# Fitting a minibinder to a Variovorax response regulator

The surface this binder covers, on a response regulator from Variovorax, is a largely nonpolar patch where helices flank a strand. A loop with exposed backbone runs along one side, and charged residues dot the rim.

Target sequence: MKPTAPTVLVVGAERHTFELLHEWLTEAGWRVADESTRDTWAPFHLVLVDVAFPRRDGAATLQRVSAEHAGTPVIMLSAMFHASIEACGELARSLGVAGVLPKPVRREALTAVVRRLSRPPLP

Starting binder, 68 residues: SAAERLVEASIDFLFFLVDYARPNNEELDRLYDQAERELERAGRRGDAAEAERVYRRYIRRILRAMRR

Folding the sequences together gives this model.
């Protein structure tokens, strides 16, 4: 039986960040996986990728996740978003992701993004 | 310092963008080198506001170059 609740994969988040995301996403009605449990819930409706810096493999990580989950919306999280909010849409388009969220992640920002992505028109 | 940390983070992110878009792209590499020099100058001066202005200017230039 396939579950009806939307599923989200969280990639690359440190423990404390993952625990906050898990709490907030579960409250929002999502089932949450990390890379160790990803086979339990695949395929996913959303992927959150935390690109931590200064790791030189950040570009490779985003490329890998995007390729592995082609067709699934990807949201990139990063502490490095120092630009004004008006640049976030252009950044998302340039990276080929569905959106970007600055860290520290605020509950309201996360909730808004997942609600936008969890309510597609019925097929 | 706060300014120096901001500069380091900004340089790391701009490098990520250039590397993600198209490795070995001469225009993007040139923009990155220019941004790094200006950001490092702001960091040596302890001028976080200058660092933010430099970062915003170069991120826009890099993003526009990535669209080509």
């Amino acid at each position: 039986m396939k579950p009806t609740a939307p599923t989200v994969l969280v990639v690359g988040a440190e423990r404390h960040t993952f625990e906050l995301l898990h709490e907030w996403l579960t409250e929002a009605g999502w089932r949450v996986a990390d890379e160790s449990t990803r086979d339990t819930w695949a395929p996913f409706h959303l992927v959150l990728v935390d690109v931590a810096f200064p790791r030189r493999d950040g570009a490779a990580t985003l490329q890998r996740v995007s390729a592995e989950h082609a067709g699934t919306p990807v949201i990139m999280l990063s502490a490095m978003f120092h630009a004004s909010i008006e640049a976030c849409g252009e950044l998302a388009r340039s990276l080929g992701v569905a959106g970007v969220l600055p860290k520290p992640v605020r509950r309201e920002a996360l909730t808004a993004v997942v609600r936008r992505l969890s309510r597609p028109p019925l097929p | 310092s706060a300014a120096e940390r901001l500069v380091e983070a900004s340089i790391d992110f701009l490098f990520f963008l250039v590397d993600y878009a198209r490795p070995n792209n001469e225009e993007l590499d040139r923009l990155y080198d220019q941004a790094e020099r200006e950001l490092e100058r702001a960091g040596r001066r302890g001028d976080a506001a200058e660092a933010e202005r430099v970062y915003r200017r170069y991120i826009r230039r890099i993003l526009r170059a990535m669209r080509r």

Binder helix 1 lies across the patch, from target H82 in the loop to target Q63, with helix 3 alongside. Every structure and effect on binding here comes from computation, with nothing measured. Each step edits the template, the best design so far, and edits carry forward only after a predicted gain.

## Step 1: E4R

Binder E4, on helix 1, has no stable partner on the target. What does reversing its charge do?

Prediction: No appreciable change. R4 finds no lasting partner either, which probably explains the indifference, although binder Y20 adds a backbone hydrogen bond to target Q63.

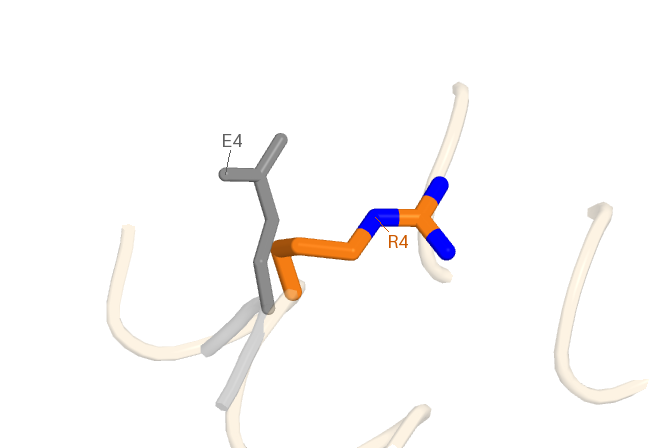
E4R has no target residue near enough to draw; close-ups show old side chains in gray, new ones in orange and target residues in blue. Dashes in these pictures mark polar contacts in a single prediction; the text follows the consensus of the predictions, so the two can differ.

## Step 2: Y55F

On helix 3, binder Y55 rests against target H82. Does its hydroxyl matter?

Prediction: Binding holds level. F55 settles against target M80 and F81 instead, apparently an even trade along the loop.

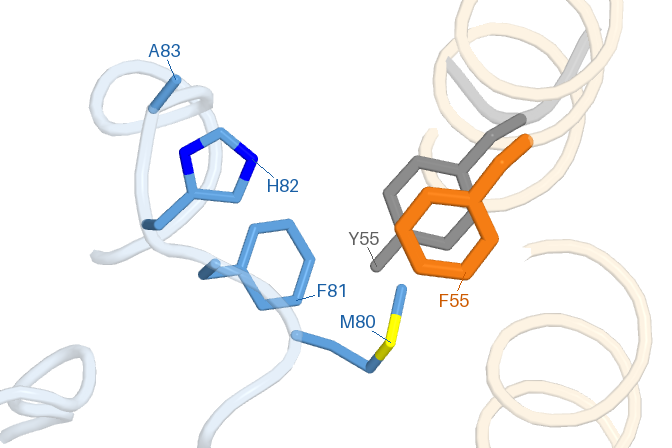
Y55F beside target M80, F81, H82 and A83.

## Step 3: F16I+E52K

Binder F16, on helix 1, sits among target V51, G58, A59, M76 and L95, while E52 on helix 3 grazes target H82. What follows from isoleucine and lysine in their places?

Prediction: A loss. The binder cannot be placed reliably. Removing the ring from its nonpolar pocket is a plausible cause, but this step cannot separate the edits.

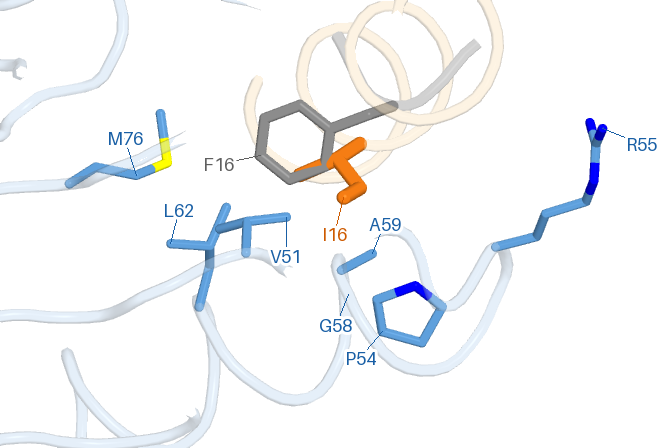
F16I among target V51, G58, A59, L62 and M76.

## Step 4: Y20F

Binder Y20, on helix 1, lies against target A59, L62, Q63 and L95. How does the ring fare without its hydroxyl?

Prediction: A gain, and Y20F enters the template. F20 keeps those neighbors and makes a backbone hydrogen bond to Q63. That bond also appears in step 1 without benefit, so a better match to nonpolar surroundings is the likelier reason.

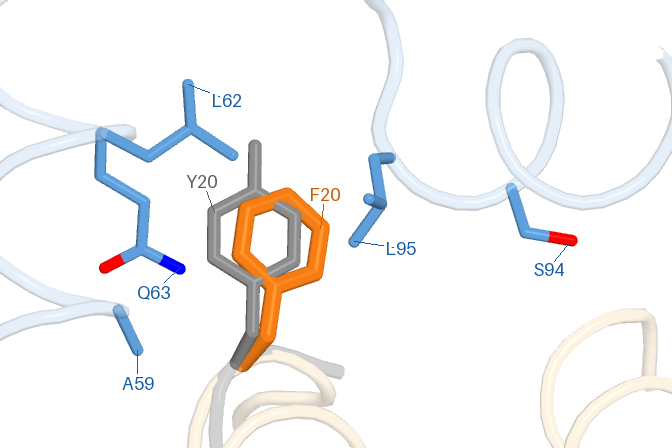
Y20F with target A59, L62, Q63 and L95.

## Step 5: F13L+D19E

On helix 1, binder F13 touches target M80, F81 and L91, and binder D19 touches target A59. What comes of a smaller hydrophobe and a longer acid?

Prediction: A large gain, so both edits are kept. L13 retains the ring's partners, while E19 only brushes A59. Binder F16 now reaches target L62, and binder L17 reaches target L91. Leucine may let the helix seat more closely, though the result belongs to the pair.

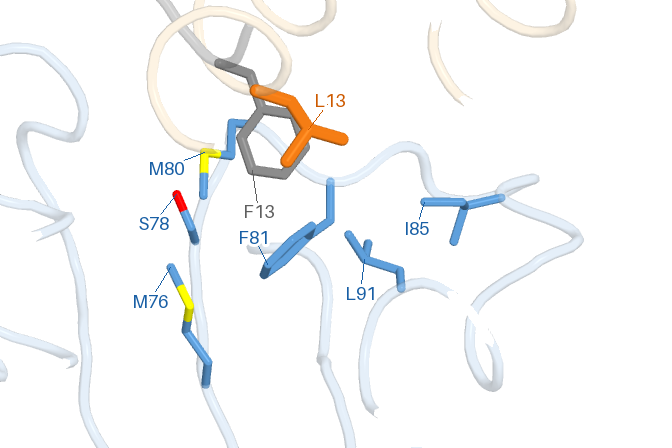
F13L with target M80, F81 and L91.

## Step 6: S10N

Binder S10, on helix 1, hydrogen-bonds to target H82. How does an amide compare with the hydroxyl?

Prediction: The swap brings a loss. N10 still bonds to H82, and binder R60 gains a salt bridge with target E86, so the contacts leave the decline unexplained.

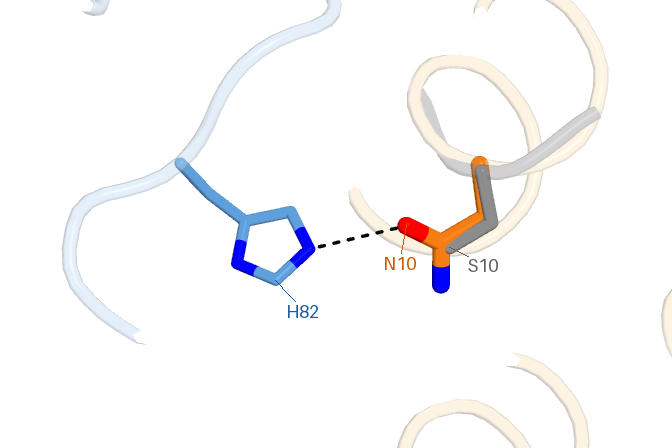
S10N next to target H82.

## Step 7: I11M+F20R

Binder I11, on helix 1, skims target R55, and binder F20 covers target A59, L62, Q63 and L95. What do methionine and arginine bring?

Prediction: A large loss. M11 makes a backbone hydrogen bond to R55. R20 touches L95 and bonds to its backbone but abandons the ring's other partners. Trading nonpolar packing for a charge probably hurts, though neither edit is tested alone.

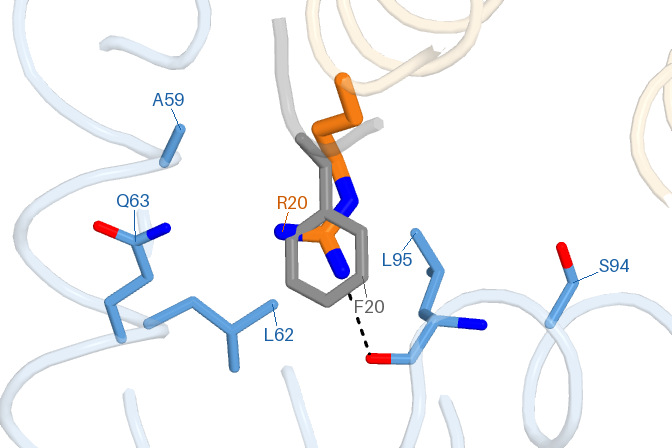
F20R near target A59, L62, Q63 and L95.

## Step 8: F16L

Binder F16 now nestles among target G58, A59, L62, M76, M80 and L95. How does leucine suit this pocket?

Prediction: It causes a loss. L16 misses L62, and binder L63 parts from target L91. Fresh contacts elsewhere, including binder D12 with target M80, seem not to repay an underfilled pocket.

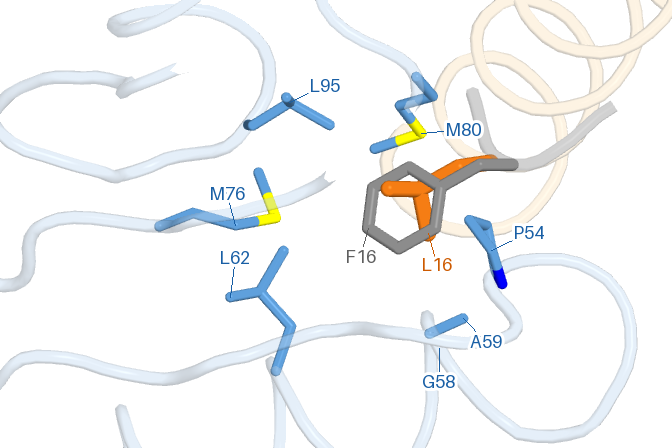
F16L amid target G58, A59, L62, M76, M80 and L95.

## Step 9: Y55F

Binder Y55 still leans on target H82. Does removing its hydroxyl matter in the present template?

Prediction: Neither gain nor loss. F55 meets target I85 this time, suggesting that the ring has several comparable resting places.

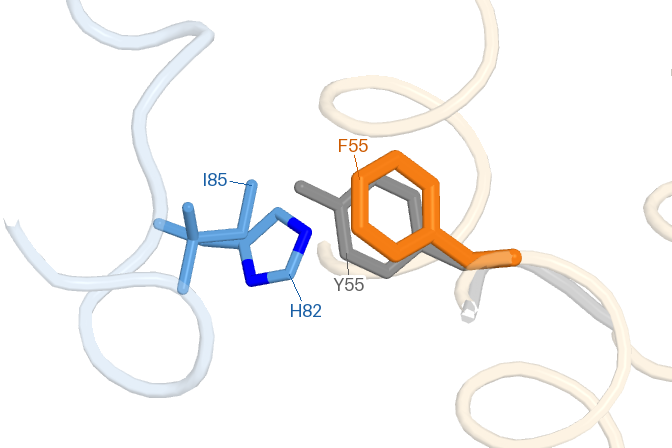
Y55F with target H82 and I85.

## Step 10: E19A

Binder E19 makes only glancing contact with target A59. What happens when it shrinks to alanine?

Prediction: Binding is essentially unchanged. A19 touches A59 just as lightly, so the acid appears to contribute little. The template keeps E19.

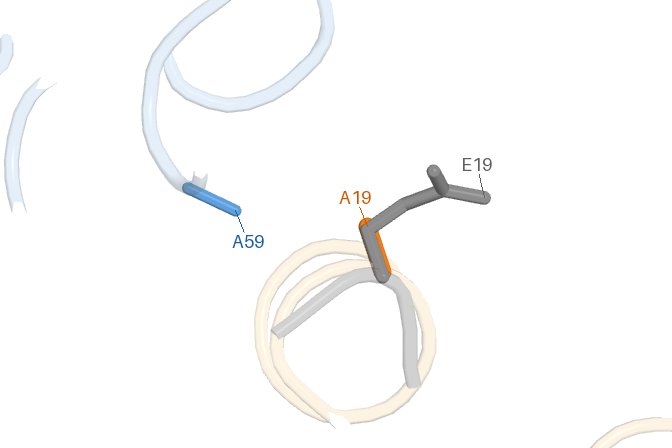
E19A beside target A59.

## Step 11: A9Q

Binder A9, on helix 1, sets its methyl against target M80. What does a longer, polar side chain do here?

Prediction: It yields a gain, and A9Q joins the template. Q9 contacts target M80 and H82 and hydrogen-bonds to the backbone of target A79 and F81. An amide can both donate and accept, which likely suits a loop whose backbone groups are available for pairing.

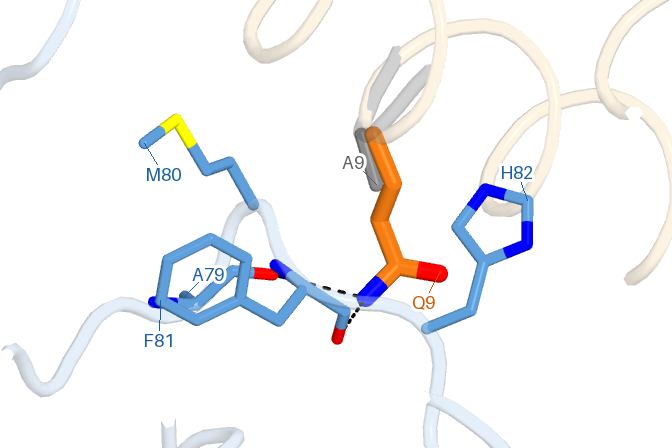
A9Q with target A79, M80, F81 and H82.

## Step 12: F16K

Binder F16 occupies the pocket lined by target L62, M76, M80 and L95. What if lysine takes its place?

Prediction: A large loss follows, and no dependable binding arrangement emerges. Burying a charge among leucines and methionines probably strips away its water without offering a partner in return.

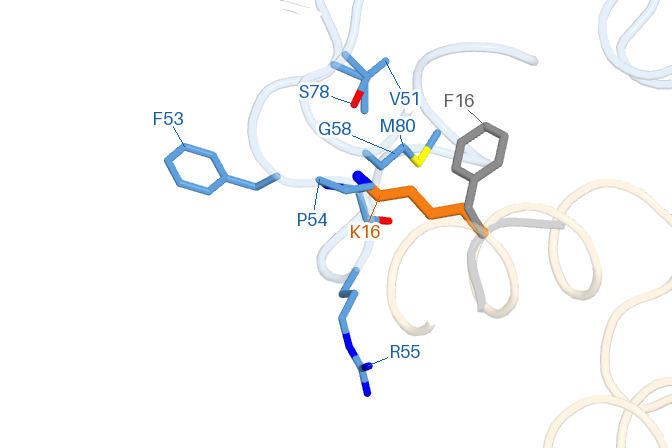
F16K overlaid on the template's pose, with target V51, F53, P54, R55 and M80.

## Step 13: F16W

Binder F16 spans target G58, A59, L62, M76, M80 and L95. How does a bigger aromatic compare?

Prediction: The result is a large loss. W16 touches the same residues, but binder D12 loses its packing against target P54 and R55, while binder M66 meets target S94. The bulkier ring may tilt the binder off that rim.

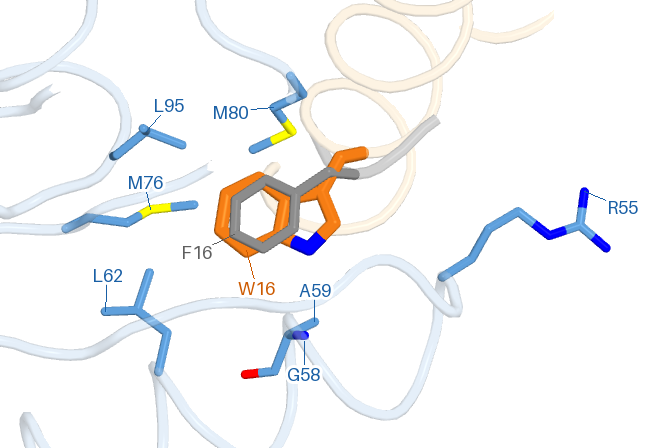
F16W among target R55, G58, A59, L62, M76, M80 and L95.

## Step 14: Q9Y

Binder Q9 bonds to the backbone of target A79 and F81 and touches target M80 and H82. What does tyrosine make of this loop?

Prediction: A loss. Y9 lies against A79 and M80 without the hydrogen bonds, suggesting that added surface cannot replace a well-placed amide.

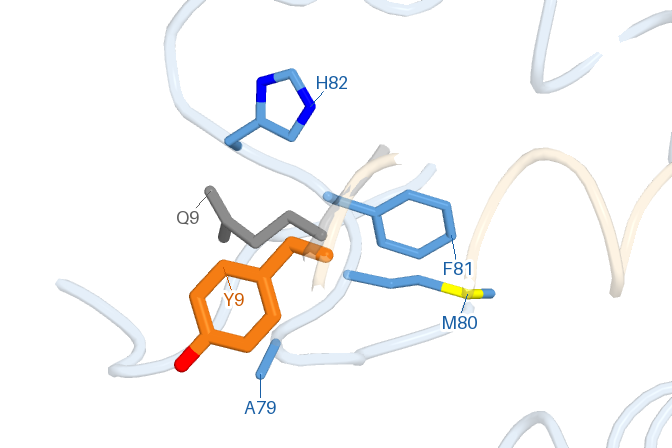
Q9Y beside target A79, M80, F81 and H82.

## Step 15: F16I

The ring of binder F16 reaches from target G58 and A59 to L62, M76, M80 and L95. What does isoleucine do as the sole edit?

Prediction: A large loss, with the binder's placement left uncertain. Hydrophobicity alone seems insufficient, perhaps because a short side chain branched near the backbone cannot match the ring's reach.

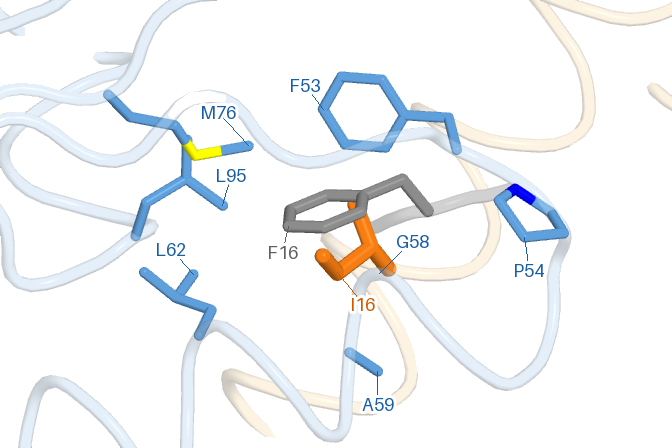
F16I with target G58, A59, L62, M76 and L95.

## Step 16: Q9V+E52T

Binder Q9 bonds to the target loop's backbone, and binder E52 now bonds to target H82. How do valine and threonine serve?

Prediction: Together they produce a loss. V9 touches only H82, and T52 has no consistent partner. The missing hydrogen bonds probably matter, but each edit's share is unknown.

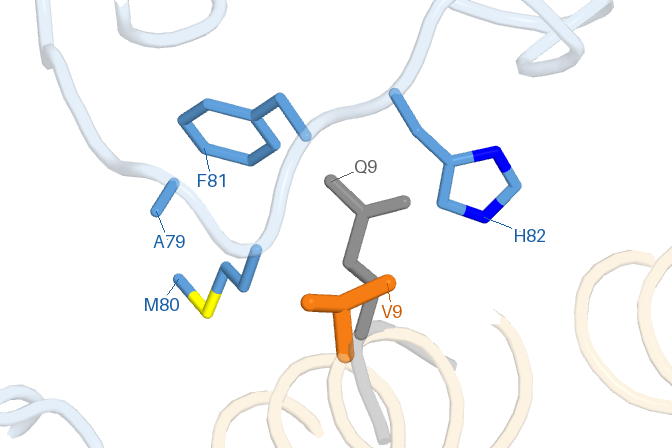
Q9V near target A79, M80, F81 and H82.

## Step 17: L13F

Binder L13 fits against target M80, F81 and L91. What happens when the original phenylalanine returns?

Prediction: Binding suffers a large loss. F13 keeps those partners, but binder Q9 loses its bonds to target A79 and F81 and its contact with target H82. The ring seems to crowd its neighbor one helical turn away. With step 10, this points to F13L as the useful edit in step 5.

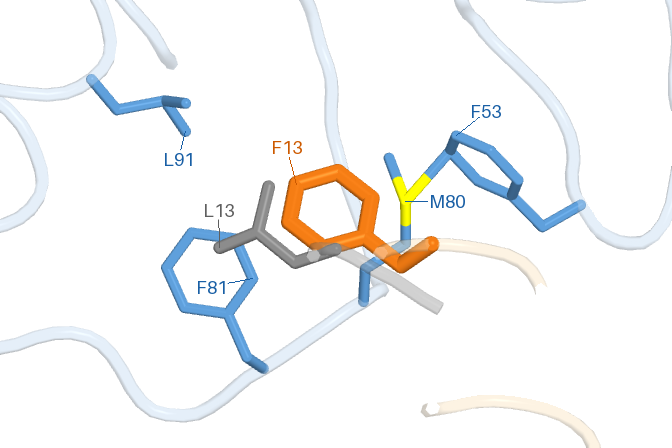
L13F with target F53, M80, F81 and L91.

## Step 18: Q9A+A65V

Binder Q9 engages target A79 through H82, whereas binder A65, on helix 3, makes no regular contact. What do alanine and valine change?

Prediction: The pair gives a loss. A9 keeps only target M80, and V65 remains unengaged. Given step 11, the missing amide is the likelier cause.

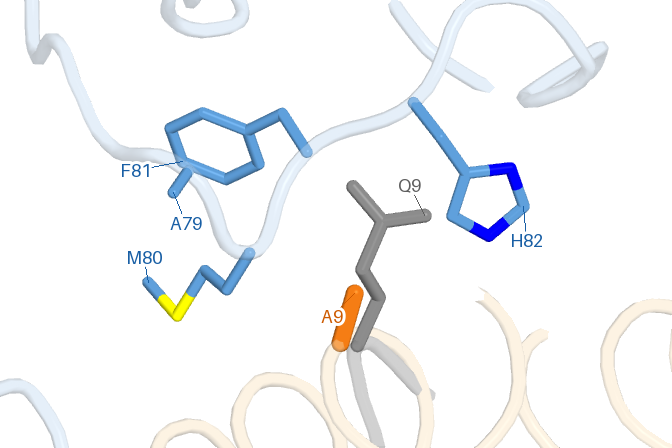
Q9A alongside target A79, M80, F81 and H82.

## Step 19: F20N

Binder F20 rests on target A59, L62, Q63 and L95. How does a small amide perform here?

Prediction: A loss. N20 retains only L95, and although binder E19 settles against A59, asparagine is probably too short and polar to cover this patch.

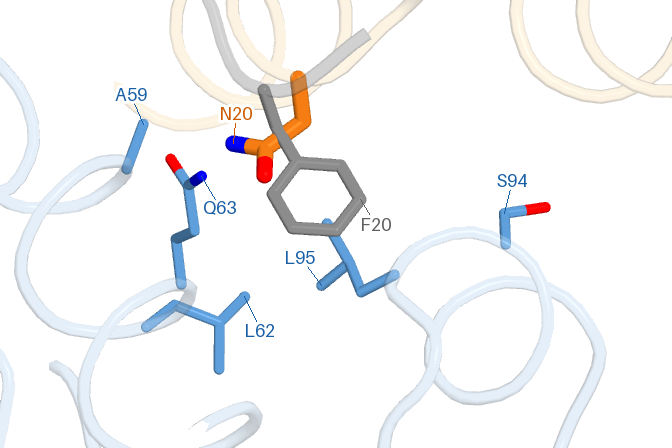
F20N with target A59, L62, Q63 and L95.

## The final design: A9Q+F13L+D19E+Y20F

The best design is the template from step 11, with a large predicted gain over the start and a confidently modelled interface.

Final sequence: SAAERLVEQSIDLLFFLVEFARPNNEELDRLYDQAERELERAGRRGDAAEAERVYRRYIRRILRAMRR

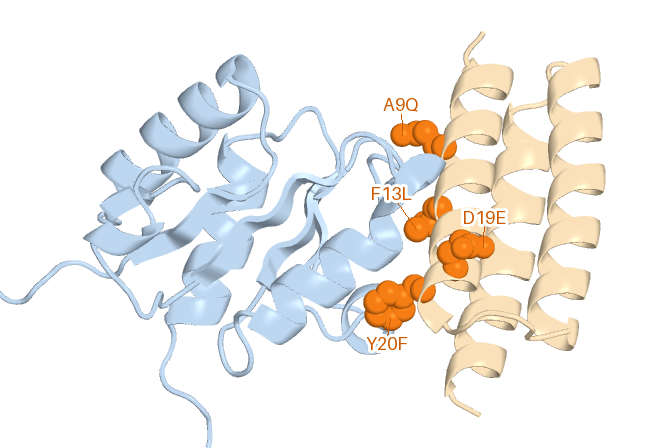
The final complex, with the target pale blue, the binder pale orange and side chains that differ from the start as orange spheres.

## What this target wants

The predictions favor a helix with carefully sized nonpolar side chains. Binder position 16 prefers phenylalanine in the pocket around target M76, over leucine, isoleucine, tryptophan or lysine. Position 20 prefers phenylalanine against target L62 and L95, over the more polar alternatives tried. Position 13 does better with leucine than phenylalanine.

At the target loop, the models favor precise hydrogen bonding: glutamine at binder position 9 for the backbone of target A79 and F81, and serine over asparagine at 10. Salt bridges from binder D12 to target R55 and binder R67 to target E90 line the rim, though no step tests them. Binder positions 4, 19 and 55 tolerate the edits tried. For predicted binding, avoid resizing the ring at 16, putting charge into the nonpolar patch, and crowding or removing the glutamine at 9.